# Mutating a nanobody against a flagellar operon protein

The target is a flagellar operon protein of the TIGR03826 family from Alicyclobacillus.

Target sequence: MPFANCRRCGRLFNRVGRDICPACVAEEERAFIKVRDHLRQHPNVTITELAEATGVDAGIILEMIRDGRLVVRGYPNMFYPCERCGQPVQQGRYCARCADELSQELRRASQTLSDRVRGTRGHGYFISGQGTGQGPNE

Starting nanobody, numbered sequentially along the chain: EVQLVESGGGLVQPGGSLRLSCAASDYTISTSTMGWYRQAPGKGREFVAAISRDGLTNYADSVKGRFTISRDNSKNTVYLQMNSLRAEDTAVYYCAALRVGPRYDEYWGQGTQVTVSS

Predicted starting complex, target first:
């Protein structure tokens, strides 16, 4: 049984999938319901105001938005800065421009690595005679 | 107590320039995205410009090419240079300190009035 410490509470639990324990998963669901319901009733709140009203930490609310669980499109004051350029966003970690630029950088890095692998027999050492299964006729 | 204090607003003719300053106290801006927002009477708050802690800048389309955001971490101050001002730039301008991390930080100044009068 693979035991792990819960990332949220530190409690040791039997990890099957997620890195937080079942009790913390349940707390997330209760927190989400409170946050969602309050936002629907008060559509002009900021992230900070929503956190204060619900008792749910603003960082937790932010992760709900970033993970796409809490959809805030259409709520005018529910924005936060793009992690790269600071432009206000309402989903994810990056604005569309920064996301595209990072994706292009990743593709170029992956292509460079792929070109290296194609141009060599591997990243370890190469041993002459590896793959020649024939014993010497001698 | 964290305070962001804007200055540099005023009355200016169309085509004129102003430079806004936002001095922070009890808060180190070098670790944060700093931004400027504005609010005209009867309208919601509108994004103007942001500068990341690494110096990356972004601007609303309506001000791009005319406004420049900058920061001086040694003076704990962020600036907005506004050139080629237009009547539609008339608003109260707010400085904001926004940081995404283990905690979400959100601080706003009290604002400085910019009026562009033809």
């Amino acid at each position: 049984m693979p035991f792990a410490n819960c990332r949220r509470c530190g409690r040791l639990f039997n990890r099957v999938g997620r890195d937080i324990c079942p009790a913390c998963v349940a707390e997330e669901e209760r927190a989400f319901i409170k946050v969602r319901d309050h936002l629907r009733q008060h559509p002009n709140v900021t992230i900070t105001e929503l956190a204060e009203a619900t008792g749910v930490d603003a960082g937790i609310i932010l992760e709900m938005i970033r993970d796409g669980r809490l959809v805030v499109r259409g709520y005018p004051n529910m924005f936060y800065p793009c992690e790269r350029c600071g432009q206000p966003v309402q989903q994810g970690r990056y604005c569309a421009r920064c996301a595209d630029e990072l994706s292009q950088e990743l593709r170029r890095a992956s292509q460079t690595l792929s070109d290296r692998v194609r141009g060599t027999r591997g990243h370890g050492y190469f041993i002459s005679g590896q793959g020649t299964g024939q014993g010497p006729n001698e | 107590e964290v305070q962001l204090v804007e200055s540099g607003g005023g009355l200016v003719q169309p085509g004129g320039s102003l430079r806004l300053s936002c001095a922070a106290s009890d808060y180190t801006i070098s670790t944060s995205t700093m931004g400027w927002y504005r609010q005209a009477p009867g309208k919601g708050r509108e994004f103007v410009a942001a500068i990341s802690r690494d110096g990356l800048t972004n601007y609303a389309d309506s001000v791009k090419g005319r406004f420049t955001i900058s920061r001086d971490n040694s003076k704990n101050t962020v600036y907005l240079q506004m050139n080629s001002l237009r009547a539609e730039d008339t608003a109260v301008y707010y400085c904001a300190a926004l940081r995404v991390g283990p905690r979400y930080d959100e601080y706003w100044g009290q604002g400085t009035q910019v009026t562009v009068s033809s």

All structures are computed, and every outcome rests on a score for the predicted interface, with no experiment to confirm it.

## Trial 1: L to R at position 56, Y to F at position 104

Changing L to R at position 56 in CDR2 and Y to F at position 104 in CDR3 gives a design superior by the score, and it becomes the baseline. Binder F104 keeps the tyrosine's contacts with target I47, A58 and Y80 and adds L62, so this largely hydrophobic patch appears to have no need of a hydroxyl. Binder R56 lies against target R84 despite their like charges, but loses the leucine's contact with C85.

Elsewhere, binder E106 gains a hydrogen bond to the backbone of target T48, and framework W108 meets target F79. Neither mutation can be credited alone.

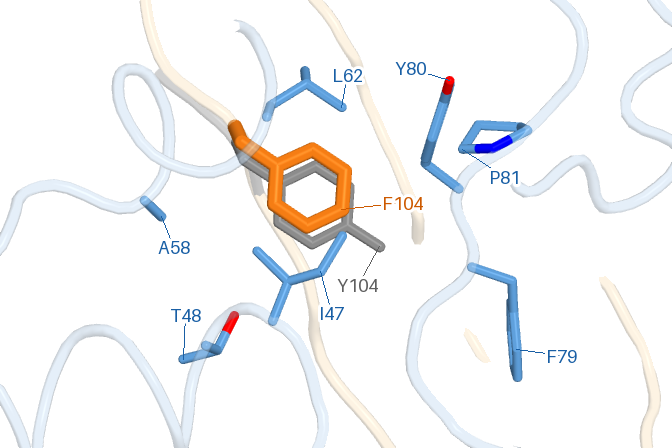
Y to F at position 104 near target I47, A58, L62 and Y80, with the old side chain gray, the new one orange and target residues blue. Here and below, any dashes link polar atoms that lie close in one sampled model; the text follows the consensus of the predictions, so the two can differ.

## Trial 2: D to E at position 54

With D to E at position 54 in CDR2, the score is essentially unchanged, and the baseline stays. The aspartate only grazes target R84, and the longer glutamate finds no lasting partner. An acid near an arginine might suggest a salt bridge, but this position seems too peripheral to form a useful one.

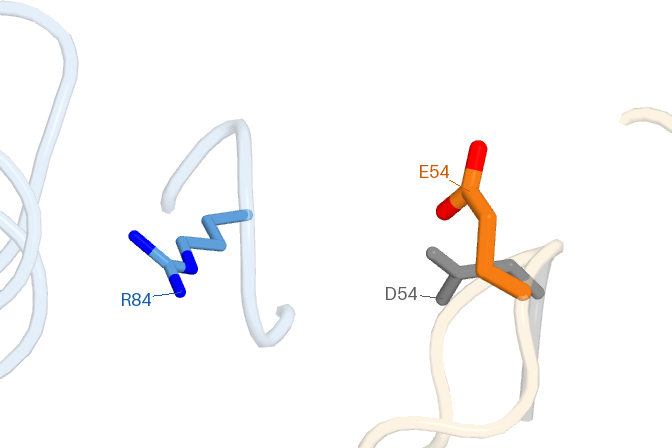
D to E at position 54, shown with target R84.

## Trial 3: S to F at position 52, F to V at position 104

The pairing of S to F at position 52 in CDR2 with F to V at position 104 is far inferior by the score and is set aside. No reliable binding arrangement is predicted. In the baseline, the small binder S52 sits against target C85, where a phenyl ring may not fit. Valine, meanwhile, is probably too short to span the patch that F104 covers. Either change could be responsible.

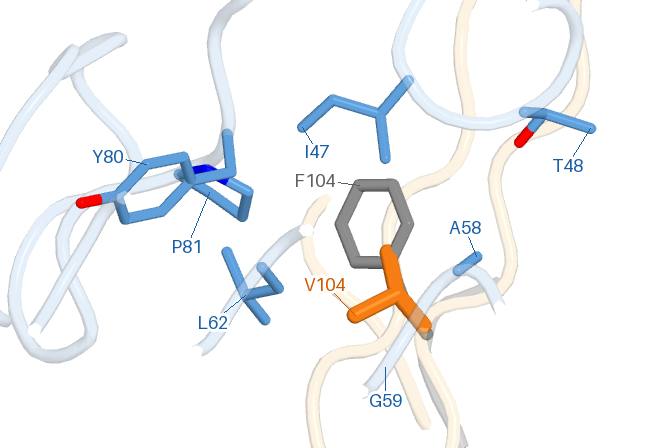
F to V at position 104, laid onto the baseline pose near target I47, A58, L62 and Y80.

## Trial 4: F to M at position 104

On its own, F to M at position 104 is far inferior by the score, so phenylalanine stays. The variant cannot be placed on the target with confidence. Methionine is hydrophobic and fairly large, but it is flexible and has no flat face. The likely lesson is that target I47, A58, L62 and Y80 favor the shape of an aromatic ring as well as its nonpolar character.

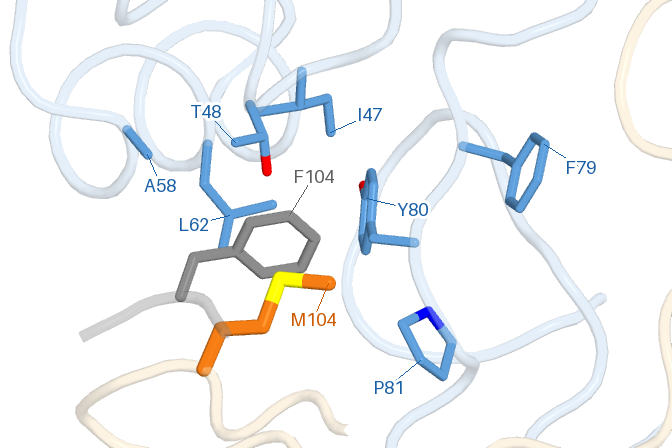
F to M at position 104, with target I47, A58, L62 and Y80.

## Trial 5: A to D at position 50, V to D at position 100

Introducing A to D at position 50 in CDR2 and V to D at position 100 in CDR3 leaves the design far inferior by the score, and neither is kept. The modelled complex becomes uncertain. In the baseline, binder A50 rests on target G86, and binder V100 on target L62 and P81. Both mutations put a charge where a nonpolar side chain was packed, which plausibly costs hydration that nearby target R66 cannot repay.

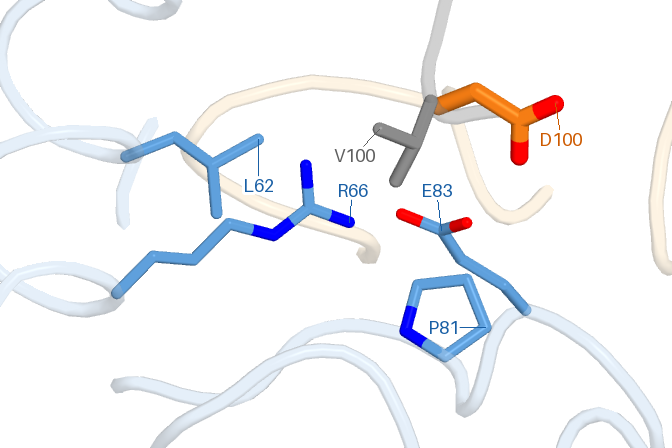
V to D at position 100, overlaid on the baseline pose with target L62, R66, P81 and E83.

## Trial 6: T to S at position 33, E to D at position 106

Together, T to S at position 33 in CDR1 and E to D at position 106 in CDR3 prove far inferior by the score. The baseline is retained, and the variant has no dependable pose. Binder T33 had touched target P81 and G86, while binder E106 had hydrogen bonded to both the side chain and backbone of target T48. Each mutation removes just one carbon, but that may loosen the packing at 33 or pull the carboxylate at 106 out of reach.

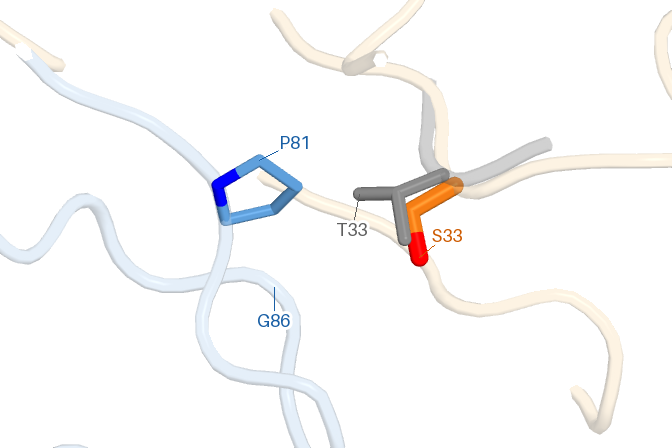
T to S at position 33, placed on the baseline pose beside target P81 and G86.

## Trial 7: R to Y at position 56, E to L at position 106

A variant with R to Y at position 56 and E to L at position 106 is far inferior by the score and is dropped. Its placement on the target is unresolved. Tyrosine removes the like-charge pairing with target R84, but leucine cannot accept the hydrogen bonds from target T48. Losing those bonds is a plausible cause, although the tyrosine may contribute.

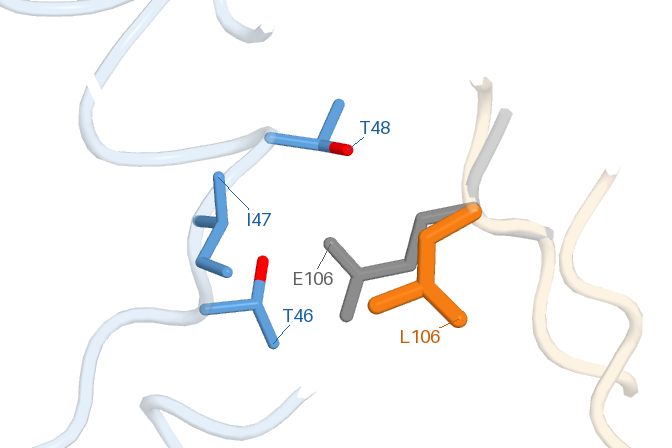
E to L at position 106, superposed on the baseline pose near target T46, I47 and T48.

## Trial 8: N to D at position 58, F to L at position 104

Combining N to D at position 58 in CDR2 with F to L at position 104 is far inferior by the score, leaving the baseline in place. The prediction yields no trustworthy complex. Binder N58 had contacted target C85 and hydrogen bonded to Q87, and aspartate trades its donor group for a negative charge. Leucine removes the ring at 104, as methionine did, which could be enough to explain the result.

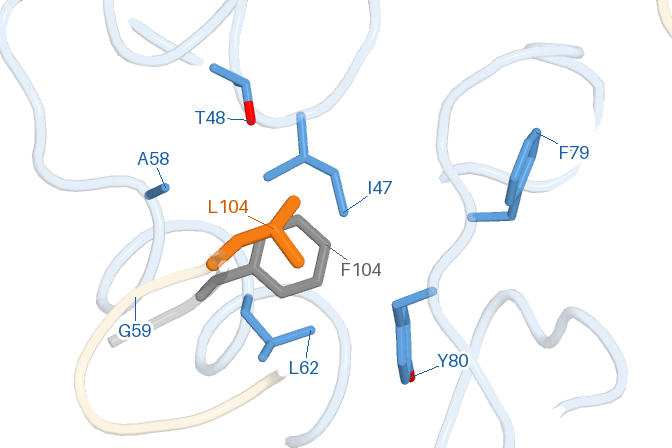
F to L at position 104, laid onto the baseline pose among target I47, A58, L62 and Y80.

## Trial 9: S to T at position 52, V to T at position 100

The design carrying S to T at position 52 and V to T at position 100 is superior by the score and takes over as the baseline. Binder T52 keeps the contact with target C85. Binder T100 preserves the valine's branched shape and its packing on target L62 and P81, while adding contact with Y80 and a hydrogen bond to R66.

Threonine seems suited to this border between nonpolar and charged surface, though the gain may come from either mutation. It arrives even as binder T33 loses contact with target G86 and binder N58 stops packing against target Q87.

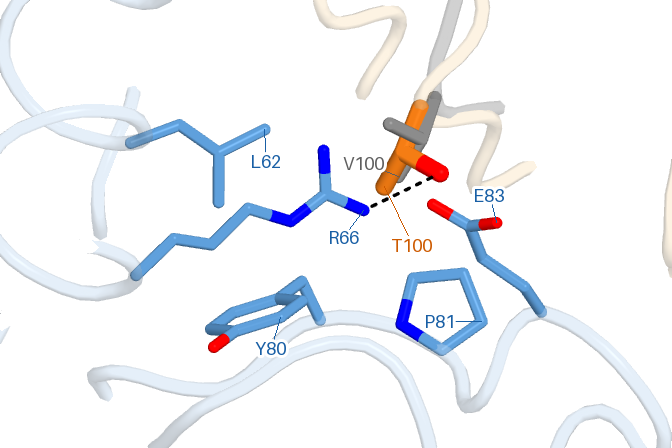
V to T at position 100, with target L62, R66, Y80 and P81.

## Trial 10: R to L at position 56, T to I at position 100

Making R to L at position 56 and T to I at position 100 produces a design inferior by the score, which is not adopted. Binder L56 touches target C85 but gives up R84, so relieving the like charges also costs packing. Binder I100 reaches the same target residues as threonine but cannot hydrogen bond to R66. Binder A50 also loses contact with target G86. Any of these losses could contribute.

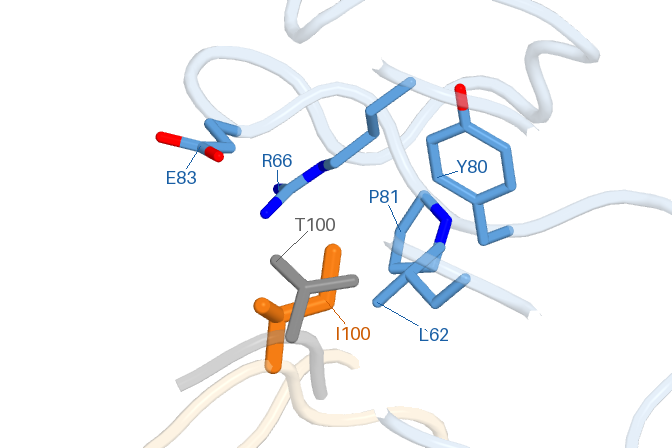
T to I at position 100, beside target L62, R66, Y80 and P81.

## Trial 11: N to G at position 58, E to H at position 106

With N to G at position 58 and E to H at position 106, the design is far inferior by the score, and the baseline holds. Binder G58 makes a backbone hydrogen bond with target C85 in place of the asparagine's bonds to target Q87 and R97. Binder H106 leaves target T48 and lies against F79.

The pose shifts, separating binder R56 from target C85 and costing binder T100 its contact with target Y80 and its bond to R66. The two polar side chains probably help hold the nanobody in register.

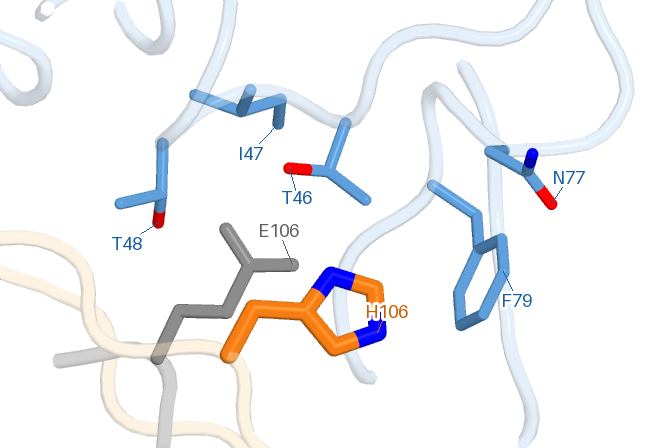
E to H at position 106, near target T48 and F79.

## Trial 12: T to Y at position 100, F to Y at position 104

The double mutation T to Y at position 100 and F to Y at position 104 is far inferior by the score and is discarded. No credible pose emerges. The starting design accommodates tyrosine at 104, so suspicion falls mainly on position 100. The space beside target L62 and P81 has accepted valine, threonine and isoleucine, and may be too tight for a ring.

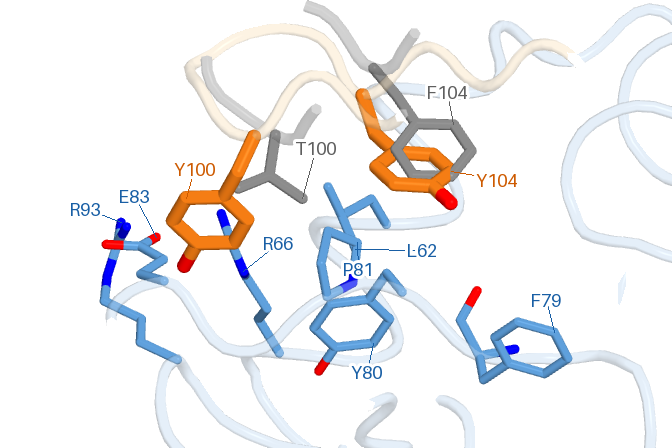
T to Y at position 100 and F to Y at position 104, overlaid on the baseline pose with target L62, R66, Y80 and P81.

## Trial 13: E to I at position 106

Alone, E to I at position 106 is far inferior by the score, and glutamate is kept. The variant has no well-defined position on the target. Isoleucine cannot bond to the hydroxyl or backbone of target T48, and with nothing else changed, this supports the idea that those hydrogen bonds anchor CDR3.

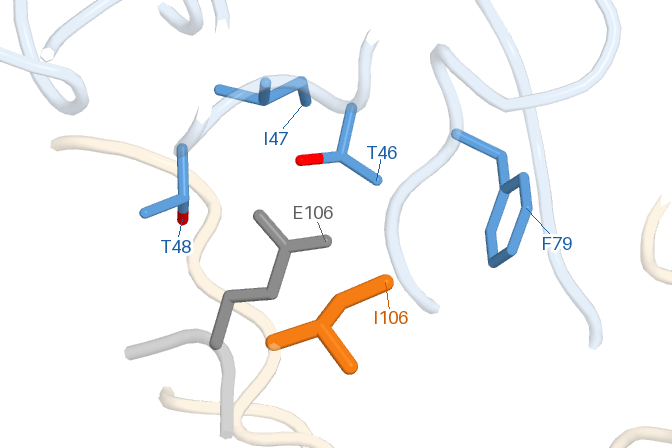
E to I at position 106, placed on the baseline pose near target T46, I47, T48 and F79.

## Trial 14: E to W at position 106

The single mutation E to W at position 106 is far inferior by the score and is not carried forward. The predicted docking is again unreliable. Tryptophan offers a broad surface and a hydrogen bond donor, whereas target T48 appears to need an acceptor held at the right distance.

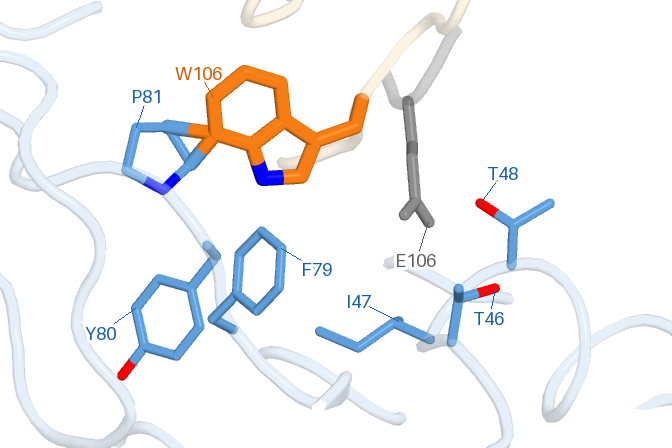
E to W at position 106, with target T46, I47, T48 and F79.

## Trial 15: L to F at position 98

Changing L to F at position 98 in CDR3 makes the design far superior by the score, and it becomes the baseline. The leucine touched only target P81, while phenylalanine reaches both P81 and F79. Aromatic rings pack well against proline and against each other, so better filling of this surface is the likely reason. Binder T100 loses its contact with target Y80 and its hydrogen bond to R66, suggesting that neither is essential.

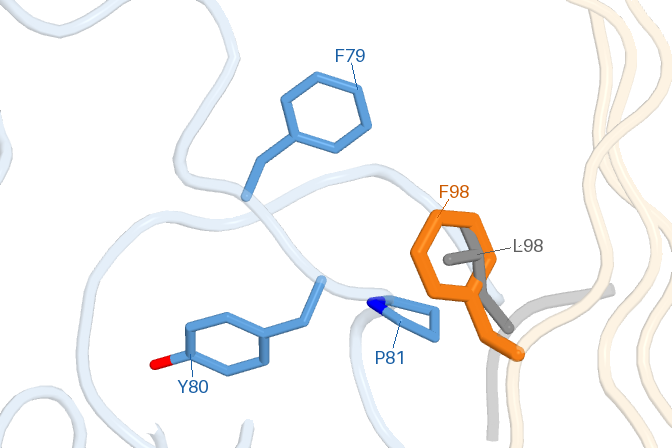
L to F at position 98, beside target F79, Y80 and P81.

## The final design

The best design is that of trial 15, with a confidently predicted interface and far superior to the start by the score. It carries S to T at position 52, L to R at position 56, L to F at position 98, V to T at position 100 and Y to F at position 104.

Final sequence: EVQLVESGGGLVQPGGSLRLSCAASDYTISTSTMGWYRQAPGKGREFVAAITRDGRTNYADSVKGRFTISRDNSKNTVYLQMNSLRAEDTAVYYCAAFRTGPRFDEYWGQGTQVTVSS

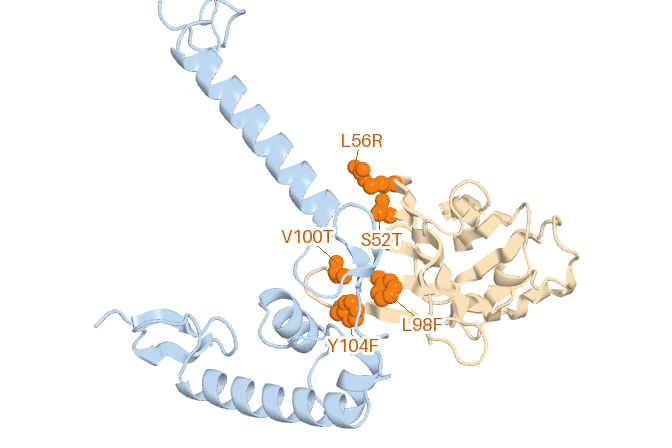
The whole final complex, with the target pale blue, the binder pale orange and side chains that differ from the start as orange spheres.

## What this target wants from a binder

The predictions favor aromatic rings at two CDR3 positions: F98 against target F79 and P81, and F104 against target I47, A58, L62 and Y80. They also favor glutamate at binder position 106 to hydrogen bond with target T48, and a compact, uncharged side chain such as threonine at 100. Framework Y37 and W108 add packing on target F79, and framework F47 covers target Q87 and P88.

Along target R84 to Q87, the preferred design has small binder residues A50 and T52, with N58 bonding to target Q87 and R56 bonding to the backbone of target R84. Binder T33 rests on target P81. Support for these choices is less direct, since each was varied only alongside another mutation.

The clearest changes to avoid are replacing binder E106 and removing the ring at 104. Paired mutations also caution against bulky rings at binder positions 52 and 100, and against acids at 50, 58 and 100.